Student: The target is the reactive intermediate deaminase TdcF. Its site is made mostly of loops, and the binder is an antibody Fv.

Target: MAQVIPVDLPDLGQPFSWATRAAGMTFTAQGPVRGDGTIETGSIEAQARLTFENLRRTLAAGGLRLHDVAQVLIYLTEDEDMRAVDRVYRTFFDAPYPNRSTVVVKALVVPGMRIEIVAYAAACDAPARATTNSPI

Starting design: VH: QVQLVQSGAEVKKPGSSVKVSCKASGGDFSYHIVSWVRQAPGQGLEWMGGIFSLFVTTNYAQKFQGRVTITADESTSTAYMELSSLRSEDTAVYYCARTTRKGSSGLALDIWGQGTMVTVSS VL: DIQMTQSPSTLSASVGDRVTITCRASQSIERYLAWYQQKPGKAPKLLIYKSKYLESGVPSRFSGSGSGTEFTLTISSLQPDDFATYYCQQALSYPLTFGGGTKVEIK

Folding the sequences together gives this model.
Amino acid sequence: MAQVIPVDLPDLGQPFSWATRAAGMTFTAQGPVRGDGTIETGSIEAQARLTFENLRRTLAAGGLRLHDVAQVLIYLTEDEDMRAVDRVYRTFFDAPYPNRSTVVVKALVVPGMRIEIVAYAAACDAPARATTNSPI
Amino acid sequence: QVQLVQSGAEVKKPGSSVKVSCKASGGDFSYHIVSWVRQAPGQGLEWMGGIFSLFVTTNYAQKFQGRVTITADESTSTAYMELSSLRSEDTAVYYCARTTRKGSSGLALDIWGQGTMVTVSS
Amino acid sequence: DIQMTQSPSTLSASVGDRVTITCRASQSIERYLAWYQQKPGKAPKLLIYKSKYLESGVPSRFSGSGSGTEFTLTISSLQPDDFATYYCQQALSYPLTFGGGTKVEIK
């Protein structure tokens, strides 16, 4: 059974968790959701920045960092937004980059939302920490 | 084919509240934002707020924050706008309108209700 | 908040005239601008979204252009049905804001 990771993001009243962990992997989906549950609907740069900040915050809640991301799936509603998203993306990720796929879709669930992502992360293998891990 | 049908005209006293309904006919609101826009006599259009009913997430114009409450009932495909502490300046036609489902971030309003006249007088 | 300024506020025109209405945003709204037509006693009707795309059923004499902060609505040959008030709206972000309107009257 996947473990739900508690995240300080609002409950949107829909049947999903912001993040889950199973088999050493963390699974999360993120969009430009503000702390009060409203959607950032301004420029694609603003939406992308909030989306990746939400990713960072979610990973931190699970004890992970952005460099632990193995794959990012990026869903856009406009192909013209690809450059701007890439510029923002490069302020969050450094080489070596995670695997990435970017697609343009017909629509996202929330009107005005121009970006949504899915990310998969795994902790680095750290056997020395694992062998000294206290149960508390 | 989708129509937004609003409740009837209201006459209210200053200091009271009004609640206007907006029912979708031939469709629903699940994946739309329903906005409320008012128009005082002889004046322009003023956005008050909106709700994305699937998340029950609201946005309000700052001018109305604290006086307006927008809700939705998905089972009846009906949105509501309640405006409290009414004053004579709130006399207006109140419209509900639905955002388009176009894939970009456009928040254009593609279907409008017929409007509800609210008159505030002593 | 993004302020929308329309000009002119009123214009007089004859059937067959070419009419141009201008809308300016206080900051870039990219191409996310909508145009509405409103006749007395009626709800607004969406004409154009995303600056230049006609809503279904809108006559081809209507056209829109612009991006960034400057936008125009053009009626190439004014018809009797076109005497109305026209509003622009920025459709990029909350709060949604409208221009002050342009009333097109019979000359």

Tutor: All structures and binding effects discussed here are computed, not measured. Binder residues carry HC for the heavy chain or LC for the light, and unlabelled residues are the target's. Numbering runs sequentially along each chain.

Student: Is HC Gly103Lys expected to raise or lower affinity?

Tutor: It is expected to do neither, so the starting design remains the incumbent. This CDR-H3 glycine only grazes Thr77, Lys106 and Ala107. Lysine adds a hydrogen bond to the Thr77 backbone, but the cost of ordering a long side chain may cancel the benefit.

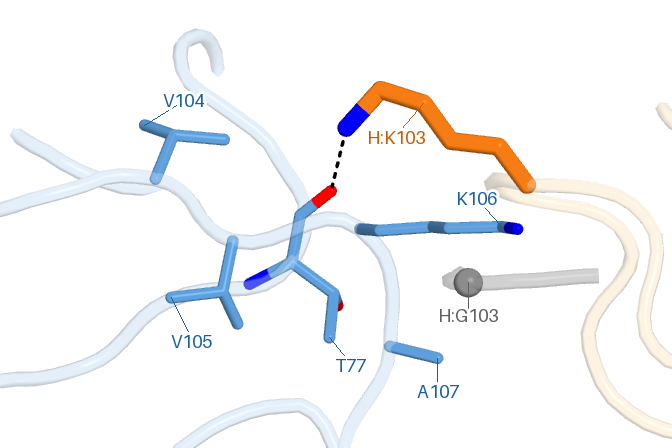
HC Gly103Lys near Thr77, Lys106 and Ala107, with the old residue gray, the new orange and the target's residues blue. In every panel, a dashed line is a polar contact in that particular model; the description keeps to bonds found in a majority of the models.

Student: Does HC Gly103Arg impair binding?

Tutor: No, predicted binding is about the same, and the incumbent stays. Arginine merely brushes Lys106, so it adds no real contact over glycine. A positive charge seems tolerated here without being useful.

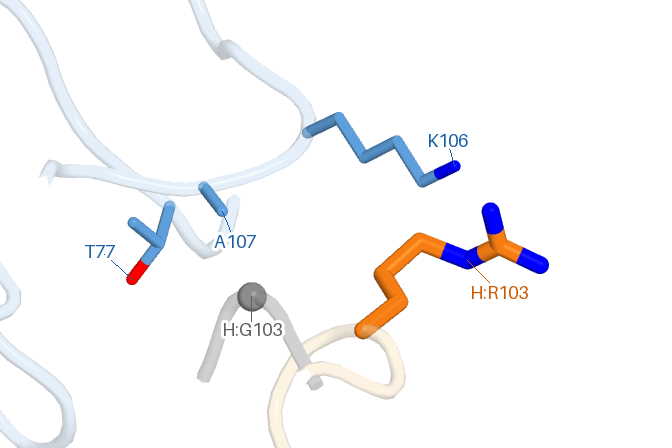
HC Gly103Arg beside Thr77, Lys106 and Ala107.

Student: Is HC Phe55Val a gain or a loss for binding?

Tutor: A predicted loss, so phenylalanine stays. From CDR-H2, its ring rests against Leu12, Gln14 and Val110. Valine keeps the first two but is apparently too short to reach Val110, which would leave less hydrophobic surface buried.

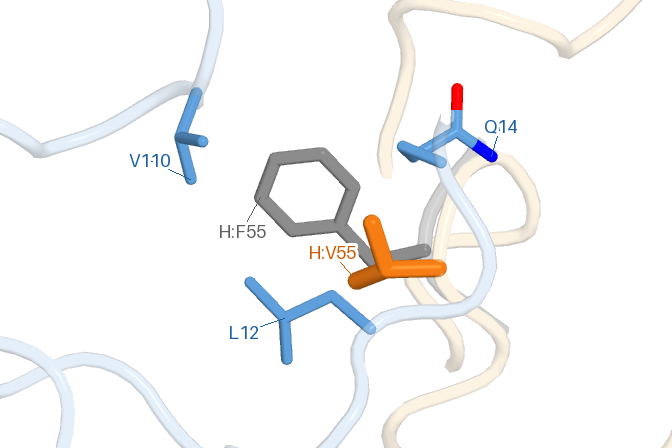
HC Phe55Val with Leu12, Gln14 and Val110.

Student: Would HC Ser104Thr help or hurt the interaction?

Tutor: Neither, really, as modelled, and it is not kept. Both small hydroxyl side chains lie against Glu78 from CDR-H3. HC Phe52 loses touch with Val109, and HC Leu107 with Gly112, at no evident cost.

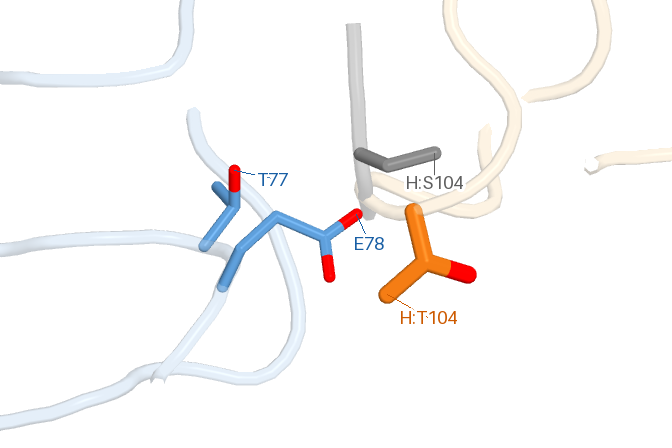
HC Ser104Thr beside Thr77 and Glu78.

Student: Suppose LC Glu30Arg is introduced. What happens to binding?

Tutor: It is predicted to weaken greatly, and the candidate is dropped. This CDR-L1 glutamate lies near the like-charged Glu45 and Asp81, but forms a salt bridge with Arg114. With arginine, no reliable pose emerges. Presumably the bridge outweighs the repulsion, and reversing the charge sets two arginines against each other.

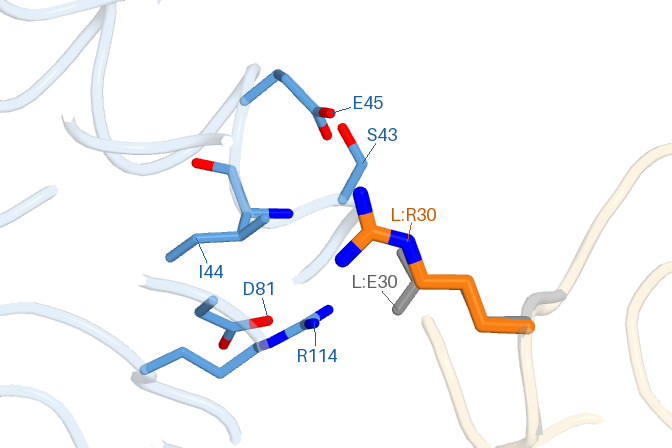
LC Glu30Arg laid onto the earlier design's pose, near Glu45, Asp81 and Arg114.

Student: Would swapping the incumbent for HC Leu54Asn improve our binder?

Tutor: Yes, it is a predicted improvement and becomes the incumbent. In CDR-H2, leucine leans on Gln14 and makes a backbone hydrogen bond to it. Asparagine keeps only the bond, so the contacts don't explain the gain. A polar residue may simply suit a partly exposed spot.

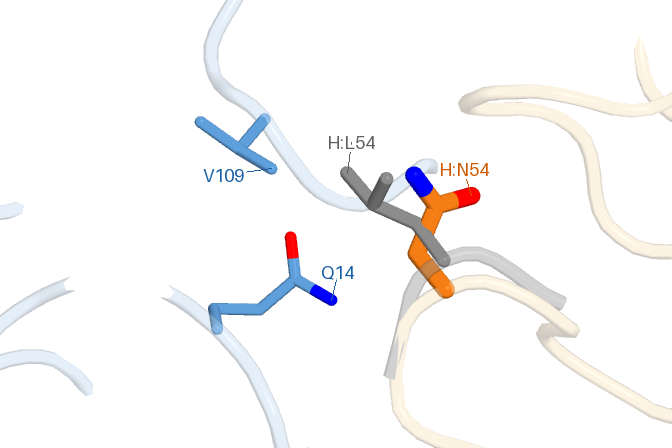
HC Leu54Asn with Gln14 and Val109.

Student: Is HC Thr99Tyr expected to enhance or reduce affinity?

Tutor: It is expected to reduce it sharply, so threonine stays. This small CDR-H3 residue sits against Pro111, whereas the tyrosine candidate cannot be placed with confidence. There is probably no room for a ring.

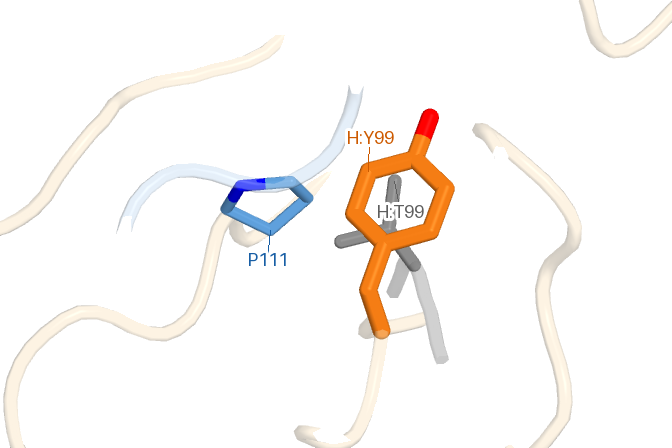
HC Thr99Tyr next to Pro111.

Student: Does HC Leu107Tyr impair binding?

Tutor: Yes, predicted binding is badly impaired, and leucine is retained. Both residues touch Thr41, Pro111 and Gly112, but with tyrosine, HC Thr99 leaves Pro111 and HC Arg101 loses its hydrogen bond to the Leu108 backbone. The larger ring seems to keep its own contacts by displacing its CDR-H3 neighbors.

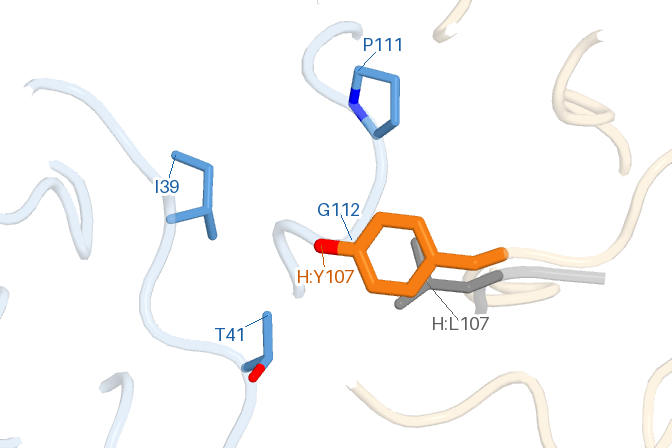
HC Leu107Tyr among Ile39, Thr41, Pro111 and Gly112.

Student: In your view, is LC Tyr32Thr a gain or a loss?

Tutor: A loss, by the prediction, so the incumbent stands. The CDR-L1 tyrosine lies against Arg114 and hydrogen-bonds to it, while threonine holds no lasting target contact. LC Tyr94 also leaves Thr41, and LC Glu30 comes close to the like-charged Glu45. Threonine likely lacks the reach and flat face that suit an arginine partner.

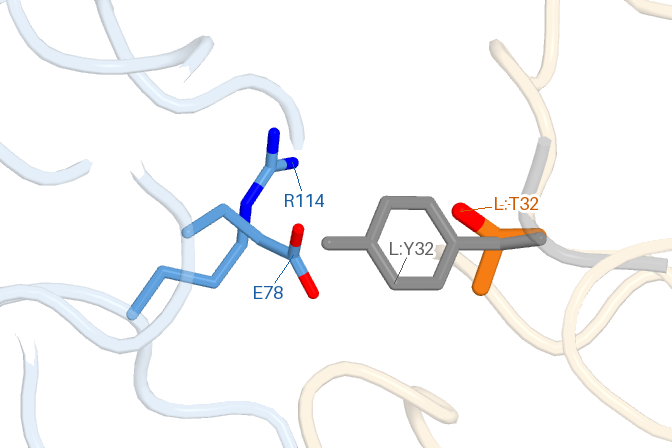
LC Tyr32Thr with Glu78 and Arg114.

Student: Would HC Phe55Leu help or hurt?

Tutor: It is computed to hurt a great deal, and is set aside. Like valine, leucine retains Leu12 and Gln14 but misses Val110, and here LC Tyr94 also parts from Thr41. Hydrophobic character alone appears insufficient, since only the ring spans the whole patch.

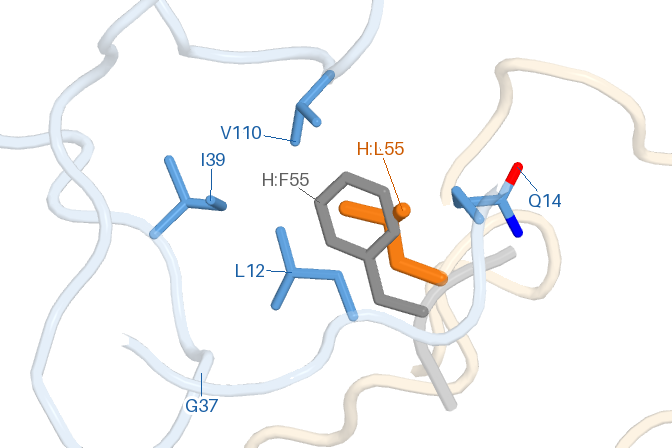
HC Phe55Leu near Leu12, Gln14 and Val110.

Student: Suppose HC Phe52Tyr/Ser104Pro is introduced. What happens then?

Tutor: Predicted binding weakens severely, and neither substitution is kept. HC Phe52 in CDR-H2 covers Val109, Val110 and Pro111, while tyrosine misses Val109. In the incumbent, HC Ser104 touches Thr77 and Glu78 and hydrogen-bonds to the latter, but proline only rests against Glu78. LC Tyr94 loses Thr41 too. A new hydroxyl beside a nonpolar patch or a lost one beside a carboxylate could be responsible, but the effects cannot be separated.

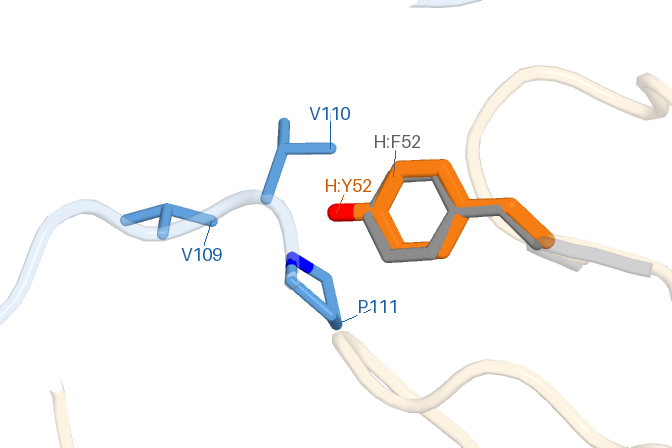
HC Phe52Tyr with Val109, Val110 and Pro111.

Student: Would replacing the incumbent with HC Tyr31Phe be an improvement?

Tutor: No, it is a predicted setback, so tyrosine stays. Either ring meets Val109 from CDR-H1, although LC Tyr94 again loses Thr41. The local contacts don't reveal why the hydroxyl matters.

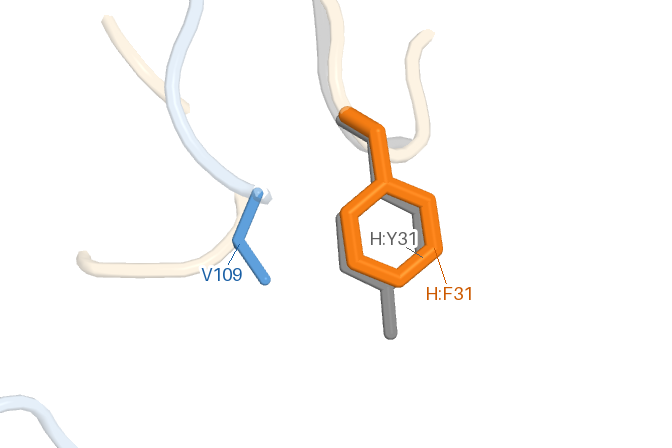
HC Tyr31Phe beside Val109.

Student: Is LC Leu92Phe expected to enhance or reduce affinity?

Tutor: It is expected to enhance it, and this candidate becomes the incumbent. Leucine in CDR-L3 touches only Gly42. Phenylalanine extends to Ser43 as well, and its backbone hydrogen-bonds with that of Gly42. The flat ring may settle over these small residues and let the main chains approach.

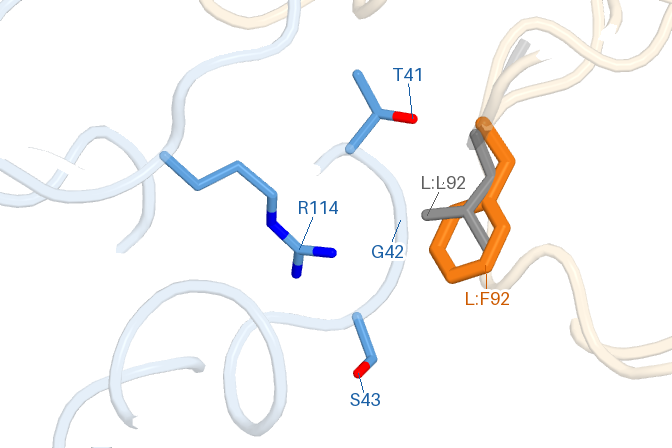
LC Leu92Phe near Thr41, Gly42, Ser43 and Arg114.

Student: Does LC Ser93Asn impair binding?

Tutor: No, modelled binding is intact but no better, so serine stays. Serine touches Thr41, while asparagine also hydrogen-bonds to it and reaches Gly42. However, neighboring LC Tyr94 loses its backbone hydrogen bond to Thr41, which looks like an even trade.

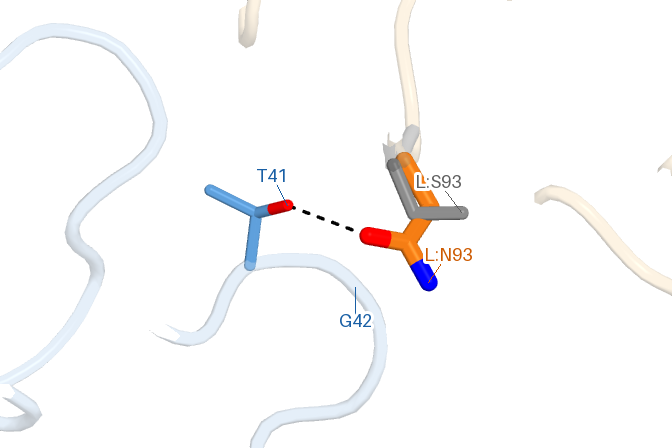
LC Ser93Asn with Thr41 and Gly42.

Student: Is HC Gly103Pro/Gly106Ser a gain or a loss?

Tutor: A predicted gain, making it the incumbent. Neither residue does much directly. Proline gives up glycine's faint contact with Lys106, and serine skims Gly112 just as glycine does. Between them, however, HC Ser104 now rests on Ala107, hydrogen-bonds to the Leu108 backbone and pairs its own backbone with that of Gly112. Replacing flexible glycines may hold CDR-H3 in a better-fitting shape, though neither substitution can be credited alone.

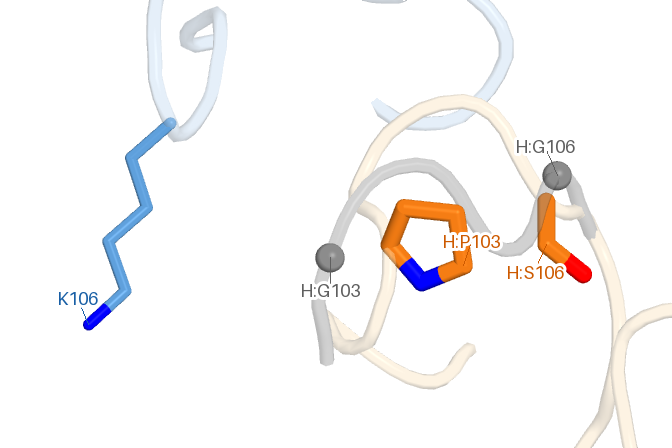
HC Gly103Pro/Gly106Ser with the target's Lys106.

Student: Which design is best overall?

Tutor: The one carrying HC Leu54Asn/Gly103Pro/Gly106Ser and LC Leu92Phe. It is predicted to bind far better than the start, with a confidently modelled interface.

Final design: VH: QVQLVQSGAEVKKPGSSVKVSCKASGGDFSYHIVSWVRQAPGQGLEWMGGIFSNFVTTNYAQKFQGRVTITADESTSTAYMELSSLRSEDTAVYYCARTTRKPSSSLALDIWGQGTMVTVSS VL: DIQMTQSPSTLSASVGDRVTITCRASQSIERYLAWYQQKPGKAPKLLIYKSKYLESGVPSRFSGSGSGTEFTLTISSLQPDDFATYYCQQAFSYPLTFGGGTKVEIK

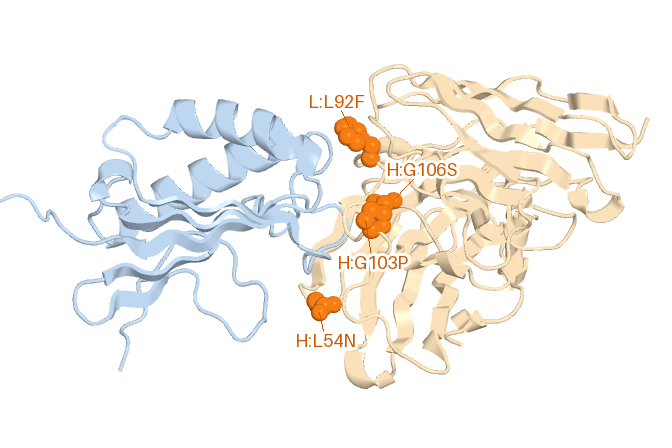
The whole final complex, with the target pale blue, the binder pale orange and side chains that differ from the start as orange spheres.

Student: So what does this target want from a binder?

Tutor: The predictions favor a close, largely nonpolar fit around Val109, Val110 and Pro111. The rings of HC Tyr31, HC Phe52 and HC Phe55 provide it, along with the smaller HC Ile33, HC Thr99 and HC Leu107. HC Arg101 and HC Ser104 hydrogen-bond to that target loop's backbone, the serine doing so when flanked by HC Pro103 and HC Ser106. Beside Gln14, polar HC Asn54 is preferred to leucine.

On the light chain, they favor LC Glu30 and aromatic LC Tyr32 at Arg114, and the ring of LC Phe92 over Gly42 and Ser43. LC Lys50 pairs with Glu78 and LC Tyr94 holds Thr41, though no candidate varies either.

They argue against shrinking HC Phe55 or LC Tyr32, removing the HC Tyr31 hydroxyl, putting tyrosine in place of HC Thr99 or HC Leu107, reversing the charge of LC Glu30, and combining HC Phe52Tyr/Ser104Pro.